Scientist: A tryptophan stands out on a strand of this target, a bacterial GNAT superfamily N-acetyltransferase, beside a helix and the N-terminal loop. The binder is a nanobody, numbered sequentially along its chain.

Target: MWFVNVAWDGGTHAFLLDTCVDPGRQGEGIGAALVRRATDVTREAGCTWLHVDFEPHLERFYARCGFSPTPAGLLRL

Starting design: QVQLVESGGGLVQAEGSLRLSCLVSGDAEYVILMGWYRQAPGKQREFVARIWSAGTTNYADSVRGRFTISKDNSKKTLYLQMGSLQPEDTAVYYCRLVSLNDYWGQGTQVTVSS

Here is the predicted structure of the unmutated complex.
């Protein structure tokens, strides 16, 4: 199942909240297309940053989509 | 196959209101956003409003405070509530749905008389 959930912060940042990209080769193709579409429409909307968090095995996939690593944190509430 | 059909346009006097609807037919998977755009004669199509898949909304400055975008997922329908209409709002209004593909409706005419 392939799902993209995009959130906007009210400013210049958008977030891929759901990283439902299948790790298979077929999934990588559809997933890359969805990420590219999300990138295009967030840029069109005036955002300057698109954020994603992902499981470690997807690091190469998101790097190929143009994402750069950056420190981030999660706090369990 | 996804199709978008707009309705609700028409002739209205200045300061009046209209509600546009956009019915989504077919199975729209992986929706990123839906939105409304408009094109006045002799002008380029311009952004009016969008609603992101997570539910937040954007508006063009020219319509902020007067227009409200919303959706009803059970009816597969996107709405644009247009209030305080002015003659410069006269245009063909287009519904857009962005997923793997970029889908557009055929447009509905809104004419605001002074």
């Amino acid at each position: 199942m392939w799902f993209v959930n995009v959130a906007w912060d009210g400013g210049t940042h958008a977030f891929l909240l759901d990283t439902c990209v299948d790790p298979g080769r077929q999934g990588e193709g559809i997933g890359a297309a969805l990420v590219r579409r999300a990138t295009d429409v967030t840029r069109e909307a005036g955002c300057t940053w698109l954020h994603v968090d992902f499981e470690p095995h997807l690091e190469r996939f998101y790097a190929r989509c143009g994402f750069s690593p950056t420190p981030a944190g999660l706090l369990r509430l | 196959q996804v199709q978008l059909v707009e309705s609700g346009g028409g002739l209205v006097q200045a300061e009046g209101s209209l509600r546009l609807s956009c019915l989504v037919s077919g199975d729209a998977e992986y929706v990123i956003l839906m939105g409304w755009y408009r094109q006045a004669p002799g002008k380029q199509r311009e952004f009016v409003a969008r609603i992101w898949s997570a539910g937040t909304t954007n508006y063009a400055d020219s319509v902020r405070g007067r227009f409200t975008i919303s959706k009803d997922n059970s009816k597969k329908t996107l709405y644009l509530q247009m209030g305080s209409l002015q003659p410069e709002d006269t245009a063909v209004y287009y519904c857009r749905l962005v997923s793997l593909n970029d889908y557009w409706g055929q447009g509905t005419q809104v004419t605001v008389s002074s």

How do they meet?

Colleague: All structures and binding effects here are computed, not measured. The binder's CDR2 lies along the target's strand, with Trp52 against that tryptophan, Trp8. CDR1 covers the target's loop and helix, and CDR3 continues along the helix, where the binder's Arg96 forms a salt bridge with Glu44.

Scientist: Would p.Thr56Ser, in the binder's CDR2, disrupt binding?

Colleague: No, it is predicted to enhance binding, and this variant becomes the incumbent, the best design so far. Thr56 rests against the target's Trp8, whereas Ser56 hydrogen-bonds to that residue's backbone. Shedding the methyl group may let the hydroxyl reach the strand edge.

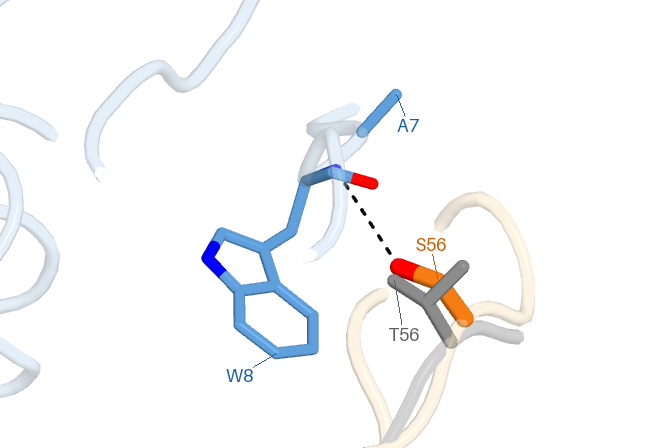
The p.Thr56Ser replacement beside the target's Ala7 and Trp8, with the old side chain gray, the new one orange and target residues blue. In every panel, a dashed line is a polar contact in that particular model; a bond that most other predictions lack is treated as absent in the text.

Scientist: Does p.Ala54Gly retain, exceed or fall short of the incumbent's binding?

Colleague: It is predicted to retain it, so the incumbent stays. This CDR2 position keeps its backbone hydrogen bond with the target's Val6 but gives up a bond to Asn5 and packing on Ala7. Meanwhile the binder's Tyr30 and Ser56 gain packing on Val4 and Trp8 respectively, which may compensate.

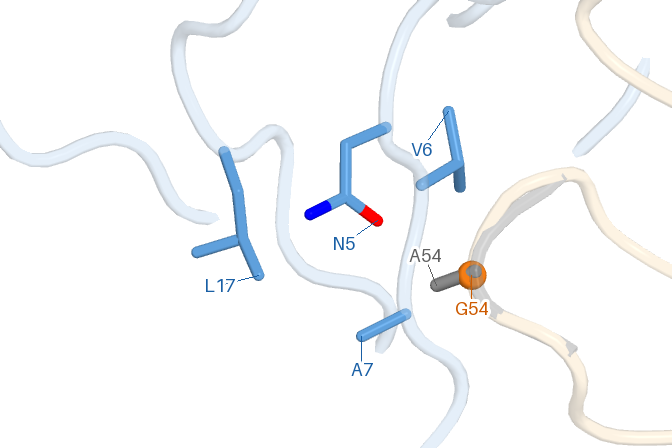
The p.Ala54Gly replacement with the target's Asn5, Val6 and Ala7.

Scientist: Briefly, p.Ser53Leu + p.Ser99Thr and binding?

Colleague: The pair impairs predicted binding. In CDR2, Ser53 hydrogen-bonds to the backbone of the target's Val4 and Val6; leucine cannot, and only grazes the target. The binder's Ala54 also loses its Val6 bond. In CDR3, Thr99 preserves the backbone bond to the target's Arg37, though the binder's Arg96 now lies near that like charge. I suspect the leucine, but neither replacement is isolated.

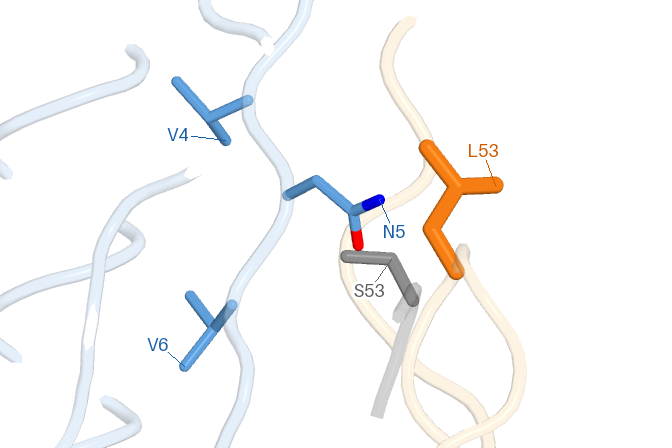
The p.Ser53Leu replacement with the target's Val4, Asn5 and Val6.

Scientist: What's the binding outcome of p.Val31Ile?

Colleague: No meaningful shift is predicted, and the incumbent stands. Either side chain at this CDR1 position only brushes the target's Val4, so the extra carbon seems to have little to work with. The binder's Ser53 adds a hydrogen bond to Asn5, without evident benefit.

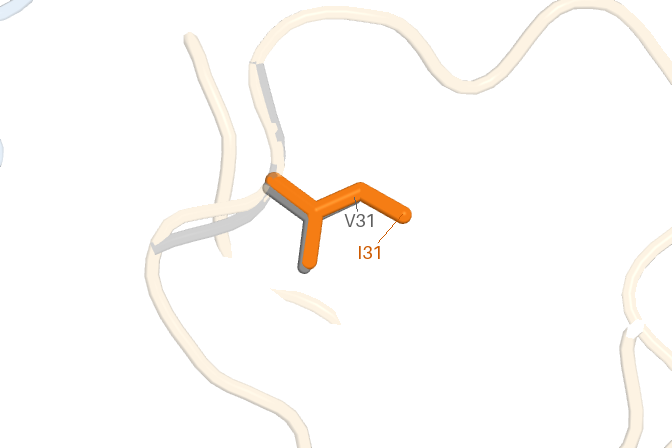
The p.Val31Ile replacement, with no target residue near enough to be drawn.

Scientist: Does p.Tyr30Trp favour or disfavour binding?

Colleague: Neither, in the model, so tyrosine stays. Tyr30, in CDR1, lies against the target's Trp2, Phe3 and Leu34. Tryptophan keeps the Trp2 and Leu34 contacts, drops Phe3 and hydrogen-bonds to the Trp2 backbone. Either aromatic ring appears to suit this hydrophobic patch.

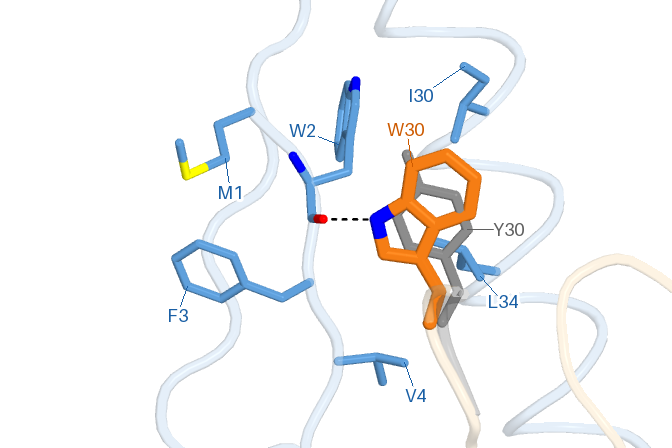
The p.Tyr30Trp replacement with the target's Trp2, Phe3 and Leu34.

Scientist: Would p.Ser53Gly disrupt binding?

Colleague: No, predicted binding improves, giving a new incumbent that also carries Ser56. Serine's hydrogen bonds to the target's Val4 and Val6 disappear, as does the bond from the binder's Ala54 to Asn5, and glycine just skims the target from Phe3 to Val6. However, the binder's Val24 and Ala28 now meet the target's Met1, and Ala28 pairs backbones with Trp2. Removing the side chain plausibly lets the target's N-terminus settle against the nanobody.

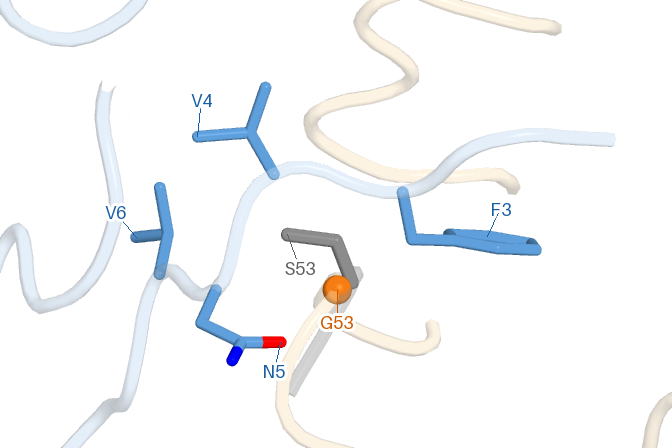
The p.Ser53Gly replacement with the target's Phe3, Val4, Asn5 and Val6.

Scientist: Does p.Gly53Ala + p.Ala54Ser retain, exceed or fall short of the incumbent's binding?

Colleague: It falls far short in the prediction. Ala53 hardly reaches the target's Val4 and Asn5. Ser54 hydrogen-bonds to Asn5 and Val6, but loses alanine's packing and its backbone-to-backbone pairing with Val6. The binder's Val24 and Ala28 release the target's N-terminus, and Arg96 nears the target's Arg37. This turn may have little spare room, though the blame cannot be divided.

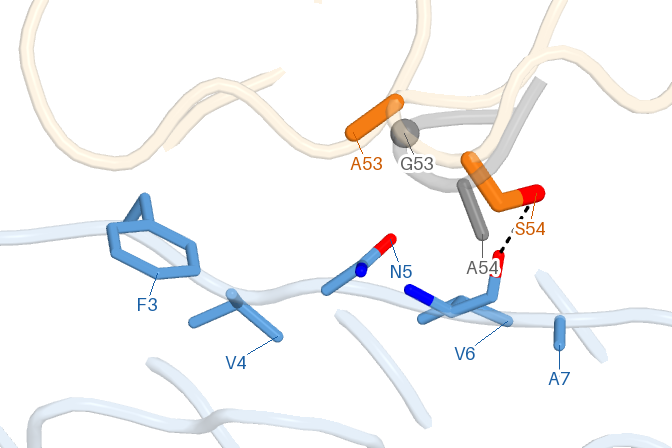
The p.Gly53Ala + p.Ala54Ser replacements with the target's Val4, Asn5, Val6 and Ala7.

Scientist: Briefly, p.Ala54Gly + p.Ser56Asp and binding?

Colleague: Together they improve predicted binding, and both join Gly53 in the new incumbent. Gly54 keeps the backbone pairing with the target's Val6 while surrendering contact with Asn5 and Ala7, and the binder's Ile32 leaves Val6. Asp56 bonds to the Trp8 backbone, as serine does, and also packs against that residue. Gly54 alone made no difference earlier, which hints at the aspartate, but that was with Ser53, so the credit remains shared.

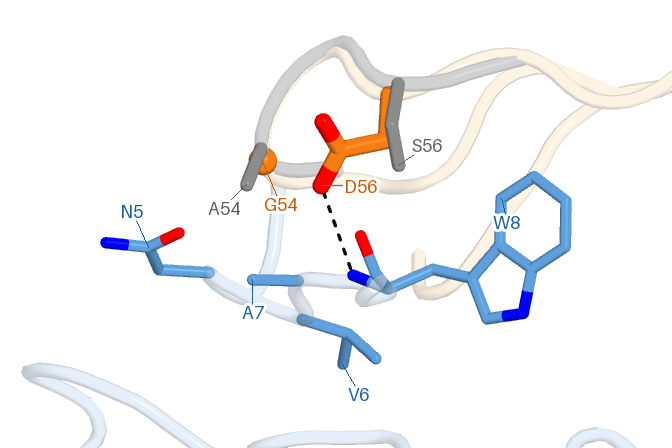
The p.Ala54Gly + p.Ser56Asp replacements with the target's Asn5, Val6, Ala7 and Trp8.

Scientist: What's the binding outcome of p.Tyr30Gly + p.Gly53Ser?

Colleague: A predicted reduction. Gly30 keeps the backbone bond with the target's Trp2 but has no ring to cover Val4, Ile30 and Leu34. Ser53 regains its bonds to the target's Val4 and Val6, yet the binder's Val24 and Ala28 again lose the N-terminus. Smaller gains, such as the binder's Leu100 reaching the target's Ile30, evidently don't compensate. Either replacement could contribute.

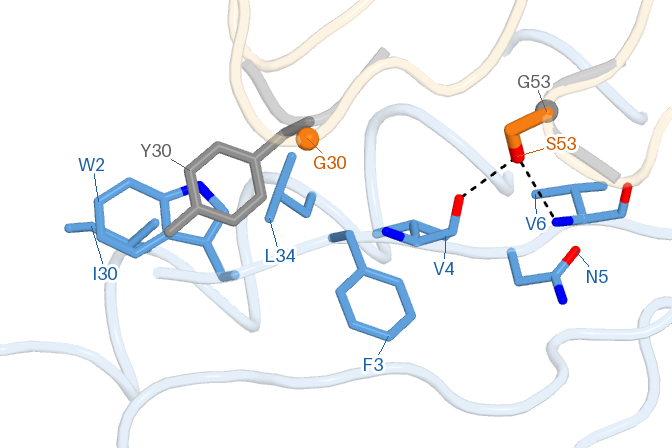
The p.Tyr30Gly + p.Gly53Ser replacements with the target's Trp2, Val4, Val6, Ile30 and Leu34.

Scientist: Does p.Gly54Ile + p.Val98Tyr favour or disfavour binding?

Colleague: It strongly disfavours it, according to the model. Ile54 touches the target's Ala7 but forfeits the backbone pairing with Val6. In CDR3, Tyr98 keeps valine's contacts with the target's Arg37 and Val41 and adds a bond to the Arg37 backbone. The binder's Trp52 comes off Trp8, and its Ile32 off Leu34. The added bulk may dislodge the binder, though either position could be responsible.

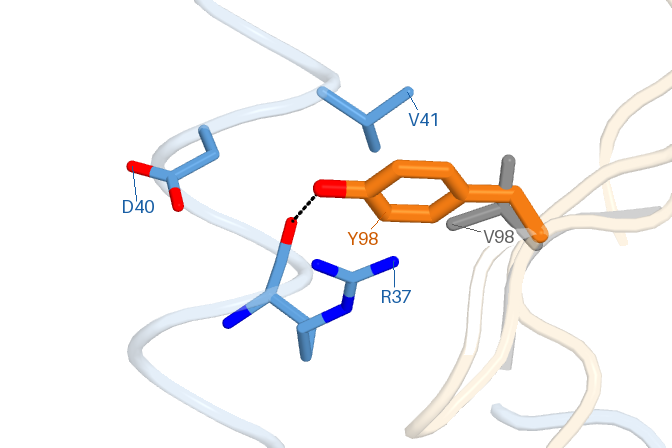
The p.Val98Tyr replacement with the target's Arg37, Asp40 and Val41.

Scientist: Would p.Val98Met disrupt binding?

Colleague: No, predicted binding looks undisturbed, and the incumbent remains. Methionine stays on the target's Val41 but leaves Arg37. The binder's Tyr30 exchanges the target's Ile30 for Gln26, its Ile32 exchanges Leu34 for Val41, and its Ala28 loses Met1. A flexible hydrophobic side chain seems tolerated here, with the rearrangements roughly cancelling.

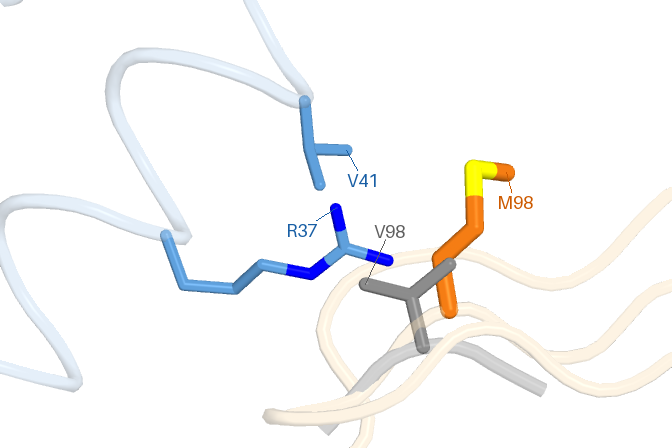
The p.Val98Met replacement with the target's Arg37 and Val41.

Scientist: Does p.Leu100Ile retain, exceed or fall short of the incumbent's binding?

Colleague: It is expected to retain it, so leucine stays. Both residues at this CDR3 position lean on the target's Leu34 and bond to Arg37 through their backbone. Isoleucine misses the target's Ala33, and the binder's Tyr30 loses Ile30, but the remaining hydrophobic contact apparently suffices.

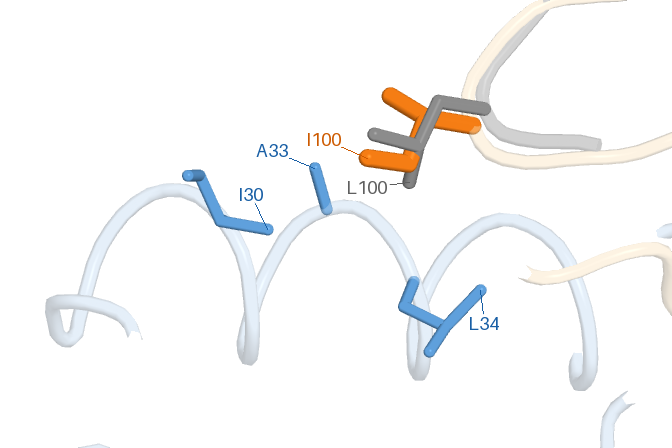
The p.Leu100Ile replacement with the target's Ile30, Ala33 and Leu34.

Scientist: Briefly, p.Asp56Tyr and binding?

Colleague: Predicted binding is impaired. Tyrosine lies against the target's Ala7 and Trp8 but lacks aspartate's hydrogen bond to the Trp8 backbone, and the binder's Trp52 loses its own Trp8 contact. As with serine replacing threonine, bonding to the strand edge seems more valuable here than packing alone.

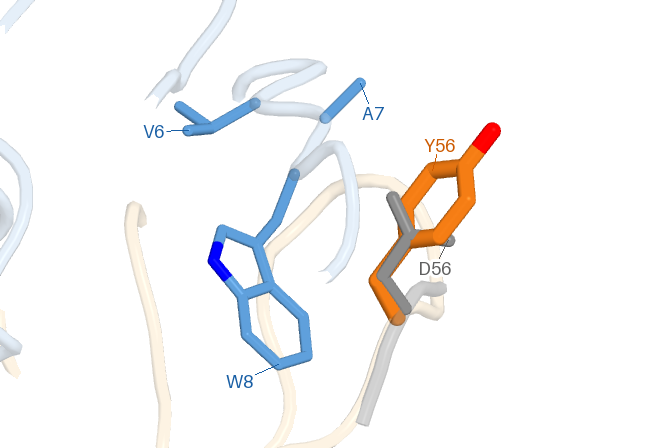
The p.Asp56Tyr replacement with the target's Val6, Ala7 and Trp8.

Scientist: What's the binding outcome of p.Leu100Gly?

Colleague: The model gives a reduction. The backbone bond to the target's Arg37 survives, but the packing on Ala33 and Leu34 goes. Arg37 gains a salt bridge with the binder's Asp102 while also nearing the positively charged Arg96. Further off, the binder's Ala28 and Tyr30 lose their backbone bonds with the target's Trp2. Since isoleucine is tolerated, hydrophobic bulk here probably steadies the wider interface.

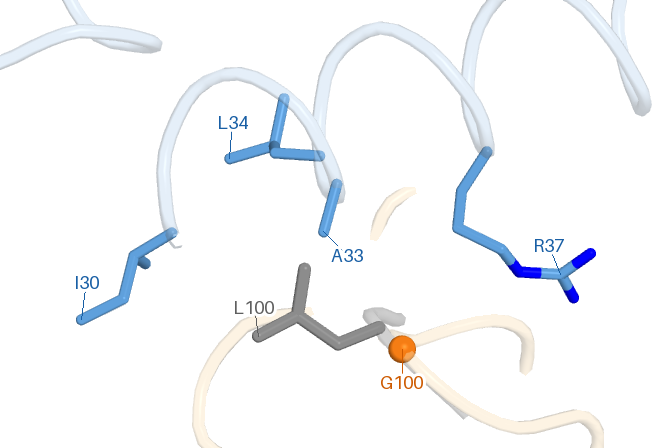
The p.Leu100Gly replacement with the target's Ala33, Leu34 and Arg37.

Scientist: Does p.Gly53Arg favour or disfavour binding?

Colleague: It is predicted to disfavour it heavily. Arginine makes more direct contact than glycine, packing on the target's Phe3 and Asn5 and hydrogen-bonding to Asn5. But the binder's Val24 and Ala28 lose Met1, the Ala28 bond with Trp2 breaks, and Arg96 approaches the target's Arg37. Those N-terminal contacts also vanish in the variants with alanine or serine at 53, suggesting that they need the space glycine leaves.

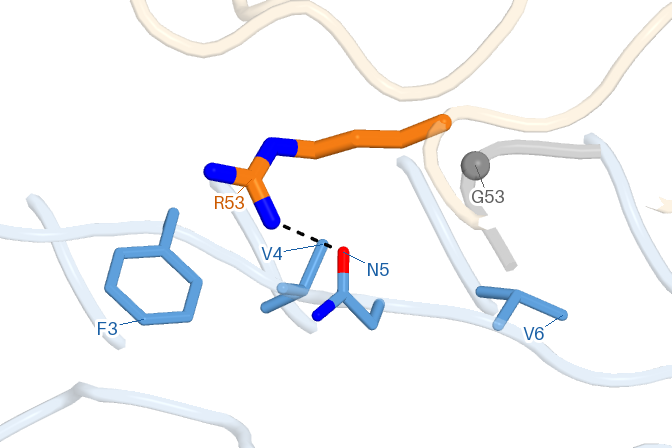
The p.Gly53Arg replacement with the target's Phe3, Val4, Asn5 and Val6.

Scientist: Would p.Ile32Asp + p.Leu100Ser disrupt binding?

Colleague: Yes, severely in the prediction, which finds no reliable arrangement for the complex, so the new contacts are unknown. In the incumbent, CDR1's Ile32 nestles among the target's Val4, Leu34, Arg37 and Ala38, while Leu100 covers Ala33 and Leu34. Putting a charge and a small polar group on that largely hydrophobic surface is presumably costly, though their separate effects are unresolved.

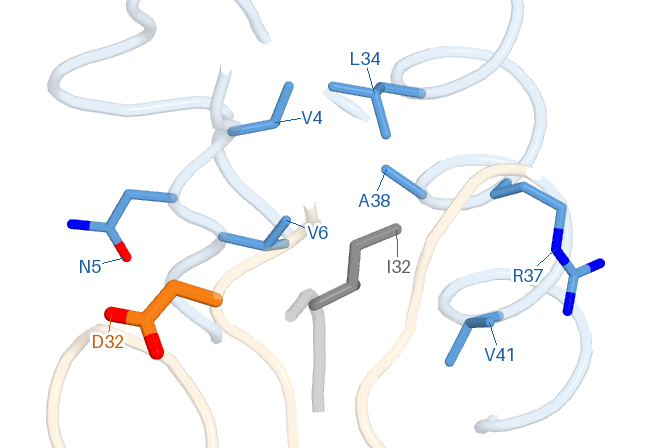
The p.Ile32Asp replacement with the target's Val4, Leu34, Arg37 and Ala38.

Scientist: Which design comes out best overall?

Colleague: The incumbent carrying p.Ser53Gly + p.Ala54Gly + p.Thr56Asp relative to the start. Its predicted binding is far better than the starting design's, with moderate confidence in the modelled interface.

Final design: QVQLVESGGGLVQAEGSLRLSCLVSGDAEYVILMGWYRQAPGKQREFVARIWGGGDTNYADSVRGRFTISKDNSKKTLYLQMGSLQPEDTAVYYCRLVSLNDYWGQGTQVTVSS

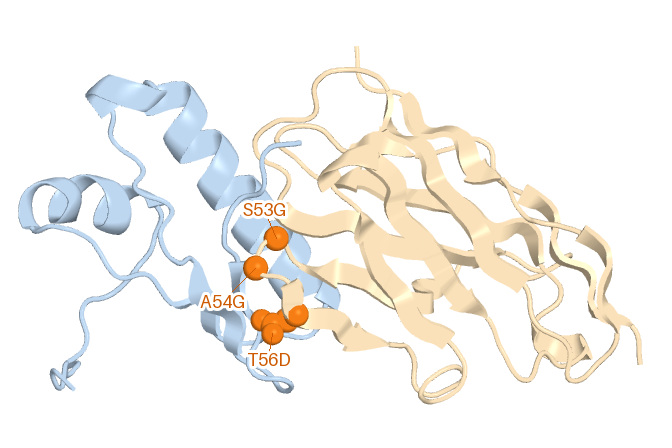
The whole final complex, with the target pale blue, the binder pale orange and side chains that differ from the start as orange spheres.

Scientist: So what does this target want from a binder?

Colleague: Along the target's strand, the predictions favour a compact CDR2: glycine at 53, glycine or alanine at 54 preserving the backbone pairing with Val6, and serine or aspartate at 56 bonding to the Trp8 backbone. Gly53 appears to let the binder's Val24 and Ala28 engage the target's N-terminus.

Over the helix and neighbouring loop, they favour hydrophobic cover: an aromatic ring at binder position 30, valine or methionine at 98, and leucine or isoleucine at 100. The best design also keeps Ile32, Trp52 and the salt bridge from Arg96 to the target's Glu44, though none is varied alone.

They argue against bulk at 53 or 56, stripping the side chain from 100, and making 32 and 100 polar together. Bringing the binder's Arg96 near the target's Arg37 also recurs in the poorer variants. Extra contacts at one position are a poor trade when they cost backbone pairing elsewhere.